# Substitutions in a minibinder for a Thermogemmatispora HPr domain-containing protein

Target, an HPr domain-containing protein from Thermogemmatispora: MPIVERNLVITNKVGLHARPARLLVQTAALFQSQILLQYGAQTVNAKSIVGVLRLGARCGSTIHLRAEGEDAEEAVRSIEELVQRNFDEEEEADRPQGESTTGISSETPA

Starting minibinder, 72 residues: SNRDAEQLMRIVREFFDYMRDYRDNERMRELYRELEEFRRELERYAENGSGEDVEELWRKLERIAQKIFAAA

Predicted structure:
Amino acid sequence: MPIVERNLVITNKVGLHARPARLLVQTAALFQSQILLQYGAQTVNAKSIVGVLRLGARCGSTIHLRAEGEDAEEAVRSIEELVQRNFDEEEEADRPQGESTTGISSETPA
Amino acid sequence: SNRDAEQLMRIVREFFDYMRDYRDNERMRELYRELEEFRRELERYAENGSGEDVEELWRKLERIAQKIFAAA
């Protein structure tokens, strides 16, 4: 069985919180390979929502990705791309709650 | 065991916070109650180590989390 490994640096501001974790798990679930994430002493299943959250990876963390299976190369590439896109999150430290909008929406260039 | 209980509780709090964004969702409100019941079960485990295996607590939380993400 092919085994592919990659070190990934988390660069989104909030780290692996619930929303990025959901995206990572959804991406990992597309593949047949066994996919593990390691950070510090923790090794977790990338297809487990609570596993990914258990890692506690923050912005600046390096996580080790290991995939084993026929589609391991594609799995690693897909997860790497998601991480490189910062989980499709905006690069802001703060977000308004949702009660008030300032009328300035420069966070998304659309 | 104490480490497990702390980690489980932290994750439970993360899910309560996540679910706030979906308070208009009726299914999410039902899952909120399910998660509250799990939290109480977890508190009982932390207090006296009920008869329950800690691995079963982890599996139970995984199932609840899957439902939450599916409802979102």

The target site includes the helical residues Ala18, Arg22, Ile49, Val50, Gly51, Leu53 and Arg54, the loop residues His17, Ser48 and Gly56, and Gln42 on a strand. All structures and binding effects described here are computed predictions, not laboratory measurements.

Each candidate is built on and compared with the template, the best design so far. The first template is the starting design, which has no reliably predicted position on the target.

## Arg10 to Asp, Glu14 to Lys and Phe15 to Tyr

These substitutions fall in binder helix 1, whose contacts are undefined. The modelled interaction gets weaker, and the template stays. The candidate has no reliable placement either, so contacts cannot explain the loss.

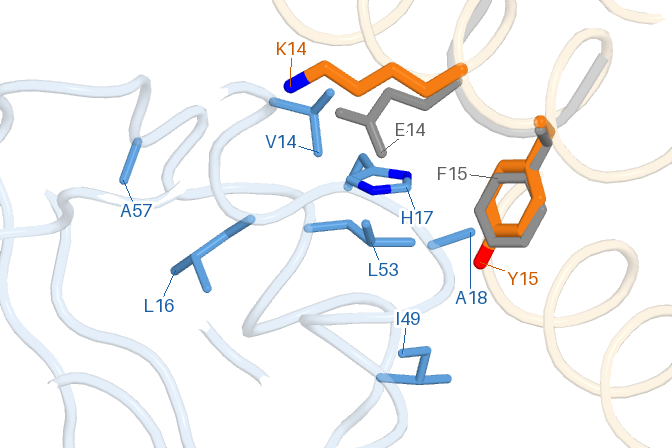
Glu14 to Lys and Phe15 to Tyr near target His17, Ala18 and Leu53, with the old binder overlaid on the new pose (old side chains gray, new ones orange, target residues blue). The close-ups each come from a single predicted structure, whose polar contacts are dashed; only those that persist from model to model count as bonds in the text.

## Glu62 to Trp

A bulky aromatic replaces an acid in binder helix 3 that has no assignable partner. The result is a weaker modelled interaction, and Glu62 stays. Docking remains too uncertain to suggest a cause.

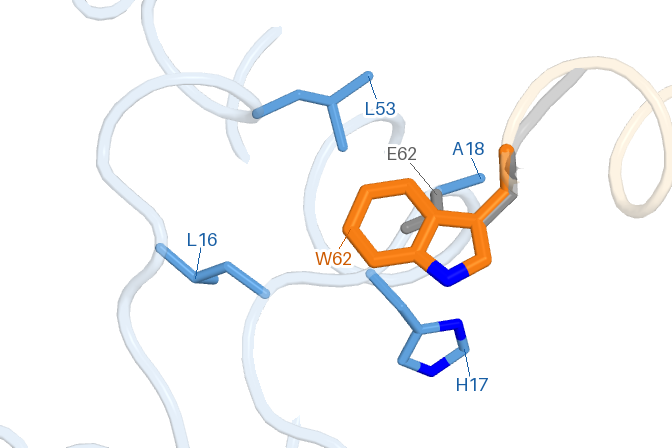
Glu62 to Trp near target Leu16, His17, Ala18 and Leu53, with the old binder overlaid on the new pose.

## Glu62 to Val

The same glutamate becomes a small, branched hydrophobic residue. This also weakens the modelled interaction, with no dependable pose. Since large and small replacements both lose, the carboxylate itself may matter.

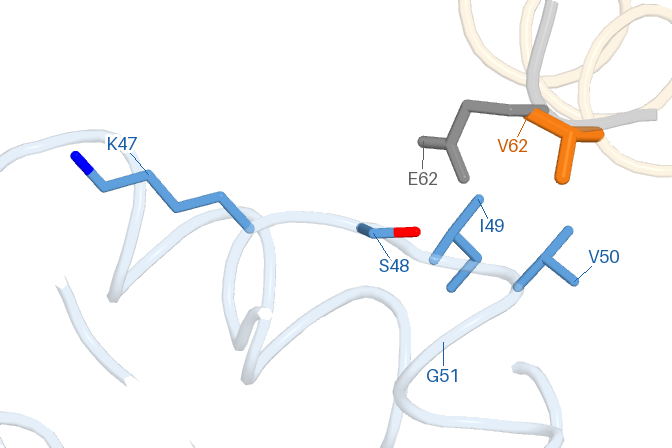
Glu62 to Val beside target Ser48, Ile49 and Val50.

## Ile11 to Tyr, Glu14 to Lys and Phe15 to Tyr

Binder helix 1 takes two tyrosines and a charge reversal at positions without established contacts. The modelled interaction is weaker than the template's. No trustworthy pose emerges, and the three effects cannot be separated.

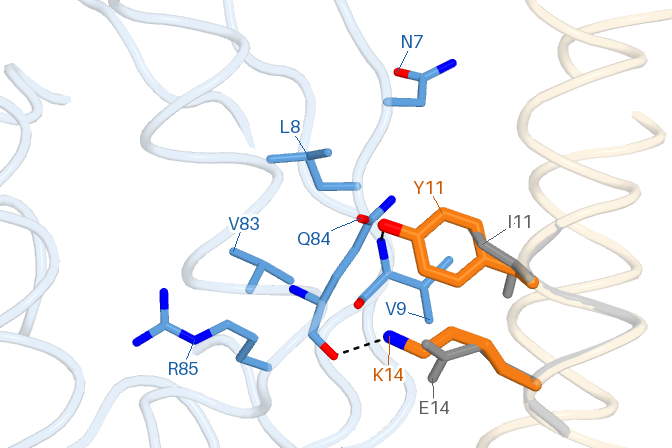
Ile11 to Tyr and Glu14 to Lys near target Leu8, Val9 and Gln84, with the old binder overlaid on the new pose.

## Gln7 to Tyr, Arg10 to Ile and Gln66 to Phe

Three polar residues in binder helices 1 and 3, with unknown partners, become more hydrophobic. The modelled interaction weakens, and none is kept. The added nonpolar surface does not settle the binder's placement.

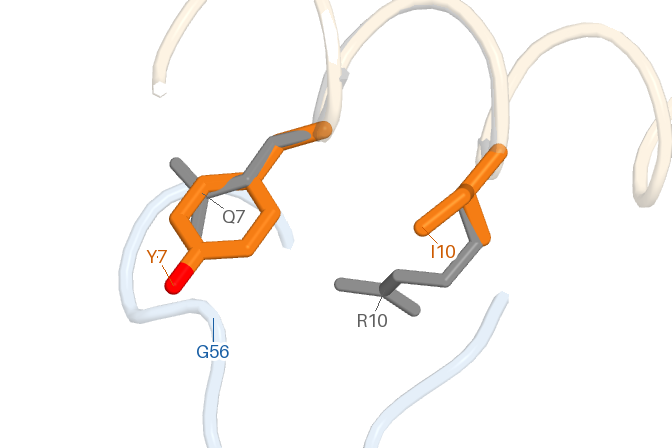
Gln7 to Tyr and Arg10 to Ile near target Gly56, with the old binder overlaid on the new pose.

## Asp4 to Ser

An acid near the start of binder helix 1, without defined contacts, becomes small and neutral. The modelled interaction gets much stronger, and this candidate becomes the template.

The binder now has a well-defined pose, with helices 1 and 3 against the target. Ser4 itself only grazes target Arg54, too little to explain the gain. An indirect effect on the start of the helix or on local charge is possible.

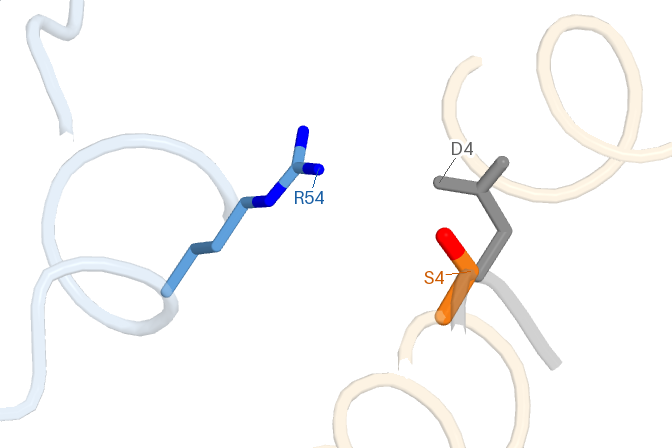
Asp4 to Ser beside target Arg54.

## Ala72 to Leu

The binder's terminal alanine, which brushes target Arg22, becomes leucine. The modelled interaction gets much weaker, and Ala72 stays. The defined pose is lost, perhaps because a larger nonpolar group fits poorly beside the arginine, though so light a contact is thin evidence.

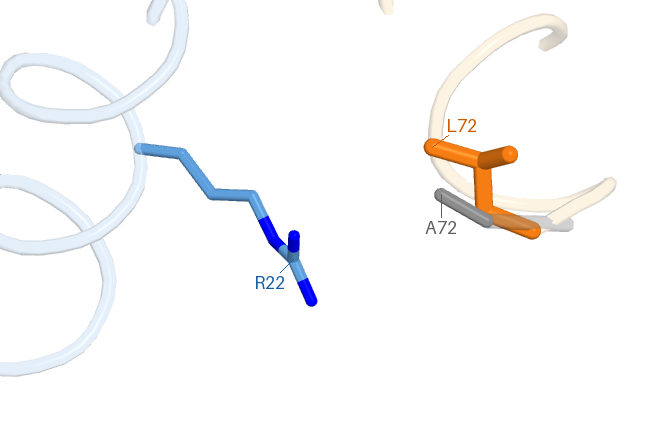
Ala72 to Leu beside target Arg22.

## Leu61 to Met, Phe69 to Lys and Ala72 to Val

In binder helix 3, Leu61 rests on target Val50, while Phe69 lies against target Ala18, Arg22 and Ile49 and hydrogen-bonds to that arginine through its backbone. Binder Ala72 skims the same arginine. Replacing all three makes the modelled interaction much weaker.

The candidate no longer docks reliably. Trading a well-packed ring for a positive charge beside an arginine is a plausible cause, but enlarging position 72 can be costly on its own.

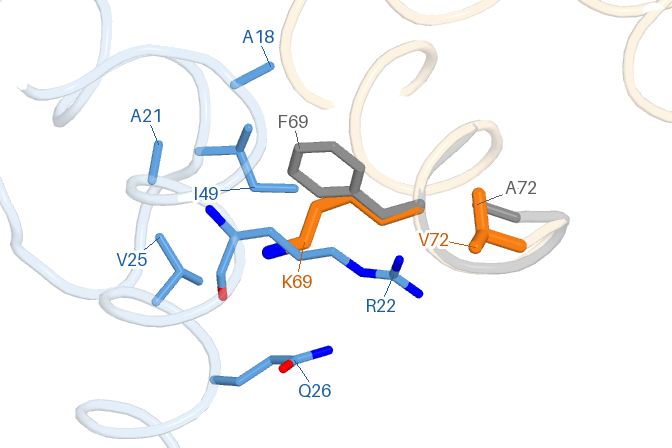
Phe69 to Lys and Ala72 to Val near target Ala18, Arg22 and Ile49, with the candidate overlaid on the template's pose.

## Met9 to Leu

Met9 in binder helix 1 makes no lasting contact with the target. With leucine there, the modelled interaction weakens sharply, so methionine stays.

Leu9 has no steady partner either, yet binder Phe15, Ala65 and Gln66 all lose their packing against target Ile49. The branched side chain may shift how the binder's helices sit together.

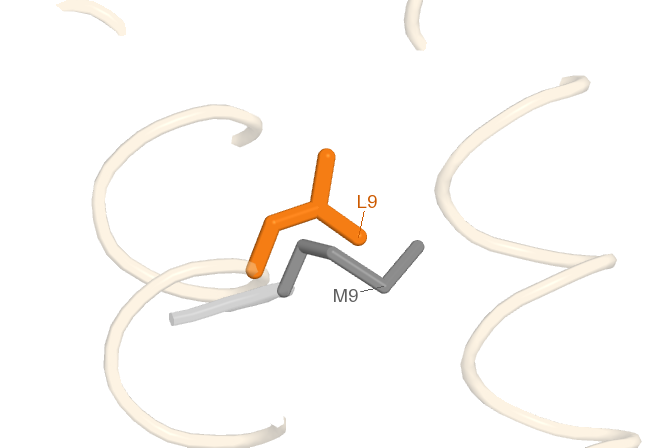
Met9 to Leu, with no target residue close enough to draw.

## Ile11 to Tyr

Ile11 in binder helix 1 sits against target Leu53 and Arg54. Tyrosine gives a much weaker modelled interaction and is dropped. Placement becomes uncertain, suggesting that the long ring and its polar hydroxyl are hard to accommodate here.

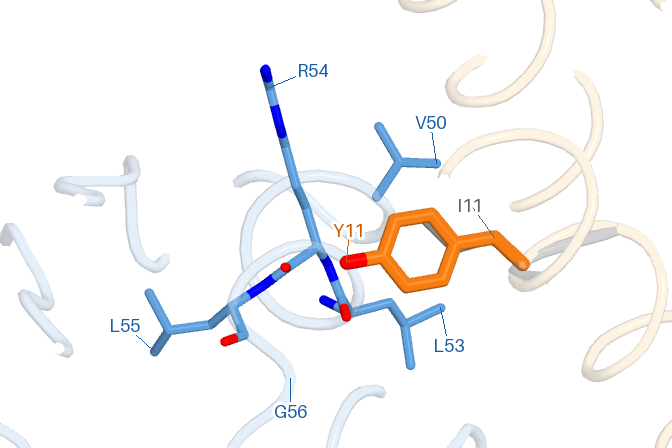
Ile11 to Tyr near target Val50, Leu53 and Arg54, with the candidate overlaid on the template's pose.

## Arg10 to Gln, Ile11 to Glu and Glu62 to Lys

Binder Arg10 hydrogen-bonds to the backbone of target Leu53, and binder Ile11 covers target Leu53 and Arg54. Binder Glu62 nestles against target Ser48, Ile49 and Val50, hydrogen-bonding to the serine and to the backbone of the other two. After these substitutions, the modelled interaction is much weaker.

No reliable pose survives. Lysine cannot accept hydrogen bonds as a carboxylate does, and Glu11 puts a charge against a leucine. Either could contribute, as could losing Arg10.

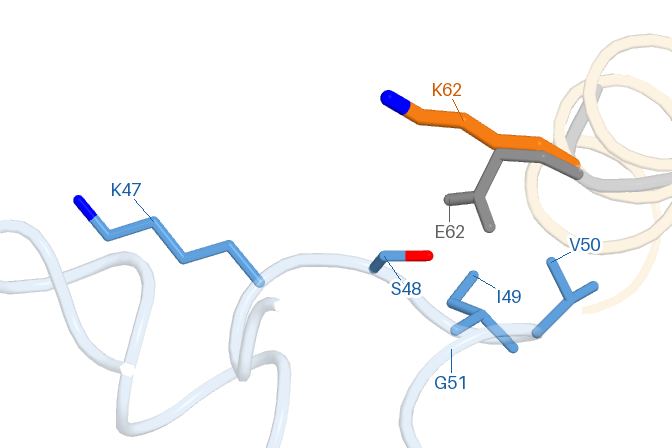
Glu62 to Lys near target Ser48, Ile49 and Val50, with the candidate overlaid on the template's pose.

## Arg3 to Tyr, Trp58 to Phe and Gln66 to Arg

Arg3 in binder helix 1 has no steady partner. In helix 3, Trp58 lies on target Val50 and Arg54, and Gln66 on target Ile49. Together, the substitutions strengthen the modelled interaction, and all three enter the template.

Phe58 and Arg66 keep their predecessors' partners, while Tyr3 just reaches target Gln42. Binder Gln7 gains a hydrogen bond to the backbone of target Arg54. The smaller ring at 58 may let helix 1 settle closer, but no single substitution can be credited.

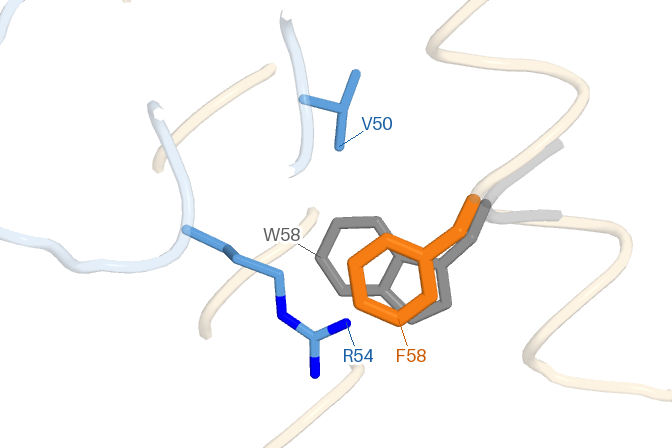
Trp58 to Phe beside target Val50 and Arg54.

## Tyr45 to Phe

This removes a hydroxyl from a residue in binder helix 2 with no persistent target contact. The modelled interaction is about unchanged, and the template stays. Phe45 also remains off the interface, so the hydroxyl probably matters little.

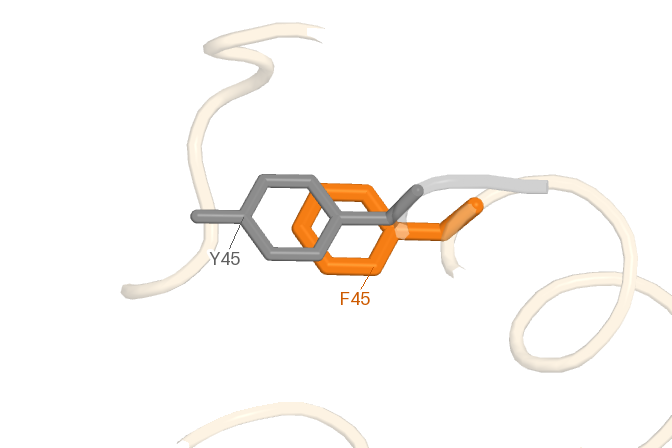
Tyr45 to Phe, with no target residue near enough to show.

## Phe38 to Ile

Phe38, also in binder helix 2, has no steady hold on the target. Isoleucine makes the modelled interaction weaker and is not kept.

Ile38 gains no target contact, while binder Gln7 loses its bond to the backbone of target Arg54 and binder Phe58 loses its packing against that residue. The Phe38 ring may support the binding helices from behind.

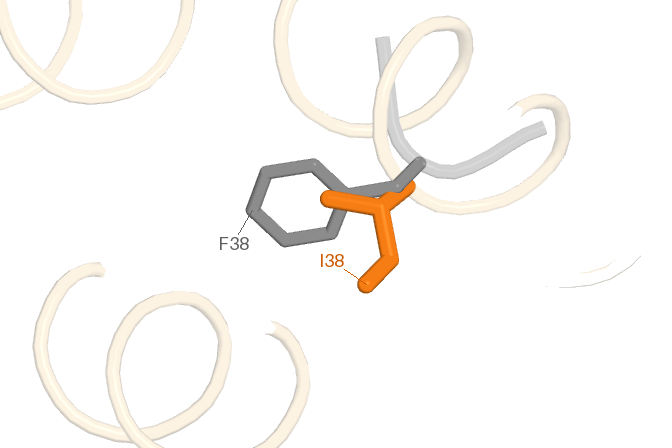
Phe38 to Ile, with no target residue within drawing range.

## Glu62 to Ile

Isoleucine replaces the binder glutamate that hydrogen-bonds to target Ser48 and the backbone of target Ile49 and Val50. The modelled interaction becomes much weaker, and Glu62 stays.

The binder loses its defined placement. The carboxylate likely caps exposed backbone NH groups at the start of the target helix, which none of the replacements tried (Trp, Val, Lys or Ile) can do.

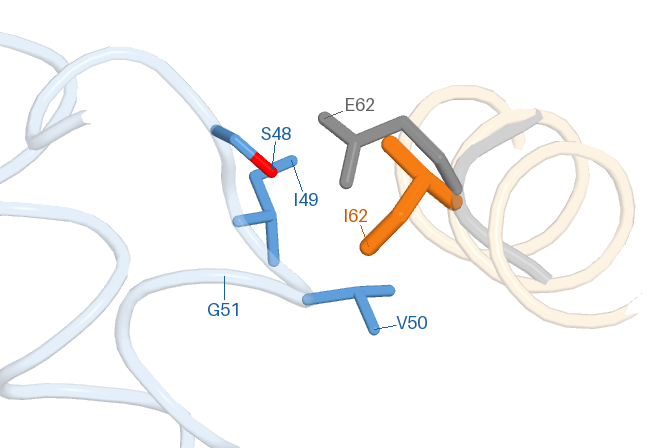
Glu62 to Ile near target Ser48, Ile49 and Val50, with the candidate overlaid on the template's pose.

## Ile11 to Phe, Tyr18 to Ile and Phe58 to Tyr

Binder Ile11 contacts target Leu53 and Arg54, and binder Phe58 contacts target Val50 and Arg54. Tyr18 in binder helix 1 rests on target Ala18 and hydrogen-bonds to target Arg22. With all three replaced, the modelled interaction holds roughly level, and the template stays.

Phe11 adds target Val50, Tyr58 keeps the same partners, and Ile18 meets target Ala18 and Arg19 without the old hydrogen bond. Binder Glu55 gains a salt bridge to target Arg54, but binder Gln7 loses its bonds there and binder Arg66 leaves target Ile49. The gains and losses appear to cancel.

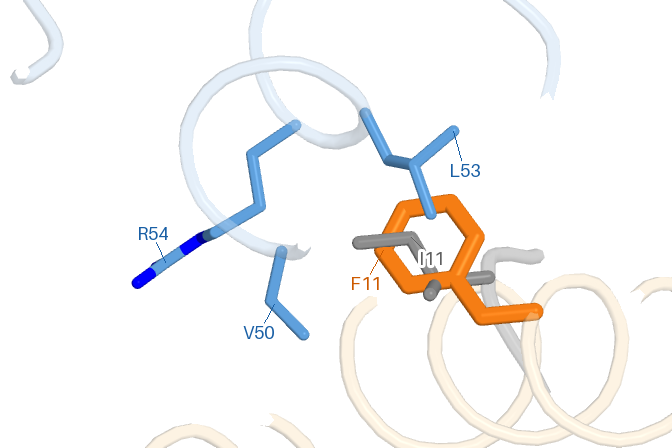
Ile11 to Phe beside target Val50, Leu53 and Arg54.

## Arg10 to Phe

In this template, binder Arg10 only skims target Leu53, Arg54 and Gly56. Phenylalanine leaves the modelled interaction much the same and is not adopted.

Phe10 grazes target Leu53, while binder Gln7 and Ile11 gain packing against target Arg54 and Val50, respectively. Position 10 seems too peripheral here for a ring to add much.

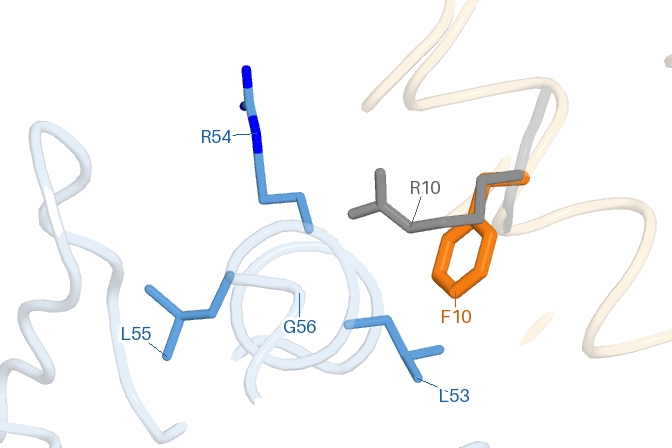
Arg10 to Phe near target Leu53, Arg54 and Gly56.

## The final design and what the target favors

The best design carries Arg3 to Tyr, Asp4 to Ser, Trp58 to Phe and Gln66 to Arg. Its modelled interaction is much stronger than the starting design's, and its interface is confidently predicted.

Final sequence: SNYSAEQLMRIVREFFDYMRDYRDNERMRELYRELEEFRRELERYAENGSGEDVEELFRKLERIARKIFAAA

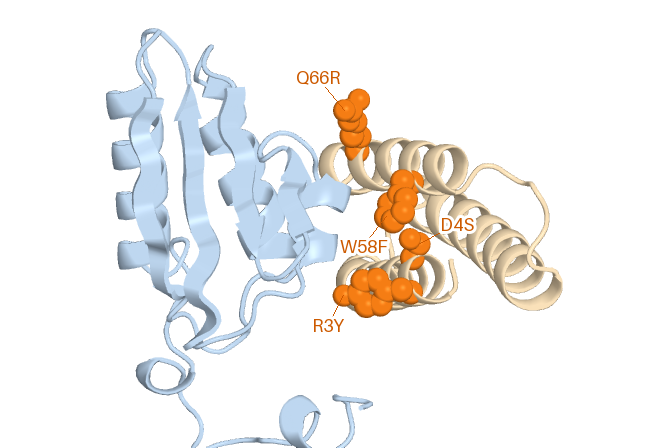
The final complex, with the target pale blue, the binder pale orange and side chains that differ from the start as orange spheres.

The predictions favor two binder helices covering the hydrophobic patch of target Ile49, Val50 and Leu53. Binder Ile11, Phe15, Phe58, Leu61, Ala65 and Phe69 supply the nonpolar surface, with Arg66 packing alongside. The clearest polar preference is for glutamate at binder position 62, bonded to target Ser48 and the neighboring backbone. Around this center, binder Gln7 hydrogen-bonds to target Arg54, binder Tyr18 to target Arg22, and binder Glu14 rests on target His17.

Outside the main interface, the predictions favor serine over aspartate at binder position 4, a small alanine at 72, and keeping Met9 and Phe38, which probably support the binding face. They disfavor replacing Glu62 or placing tyrosine at 11, although phenylalanine there is tolerated alongside other substitutions. Charged residues at 11 and 69 also look risky, but that evidence comes only from combined substitutions.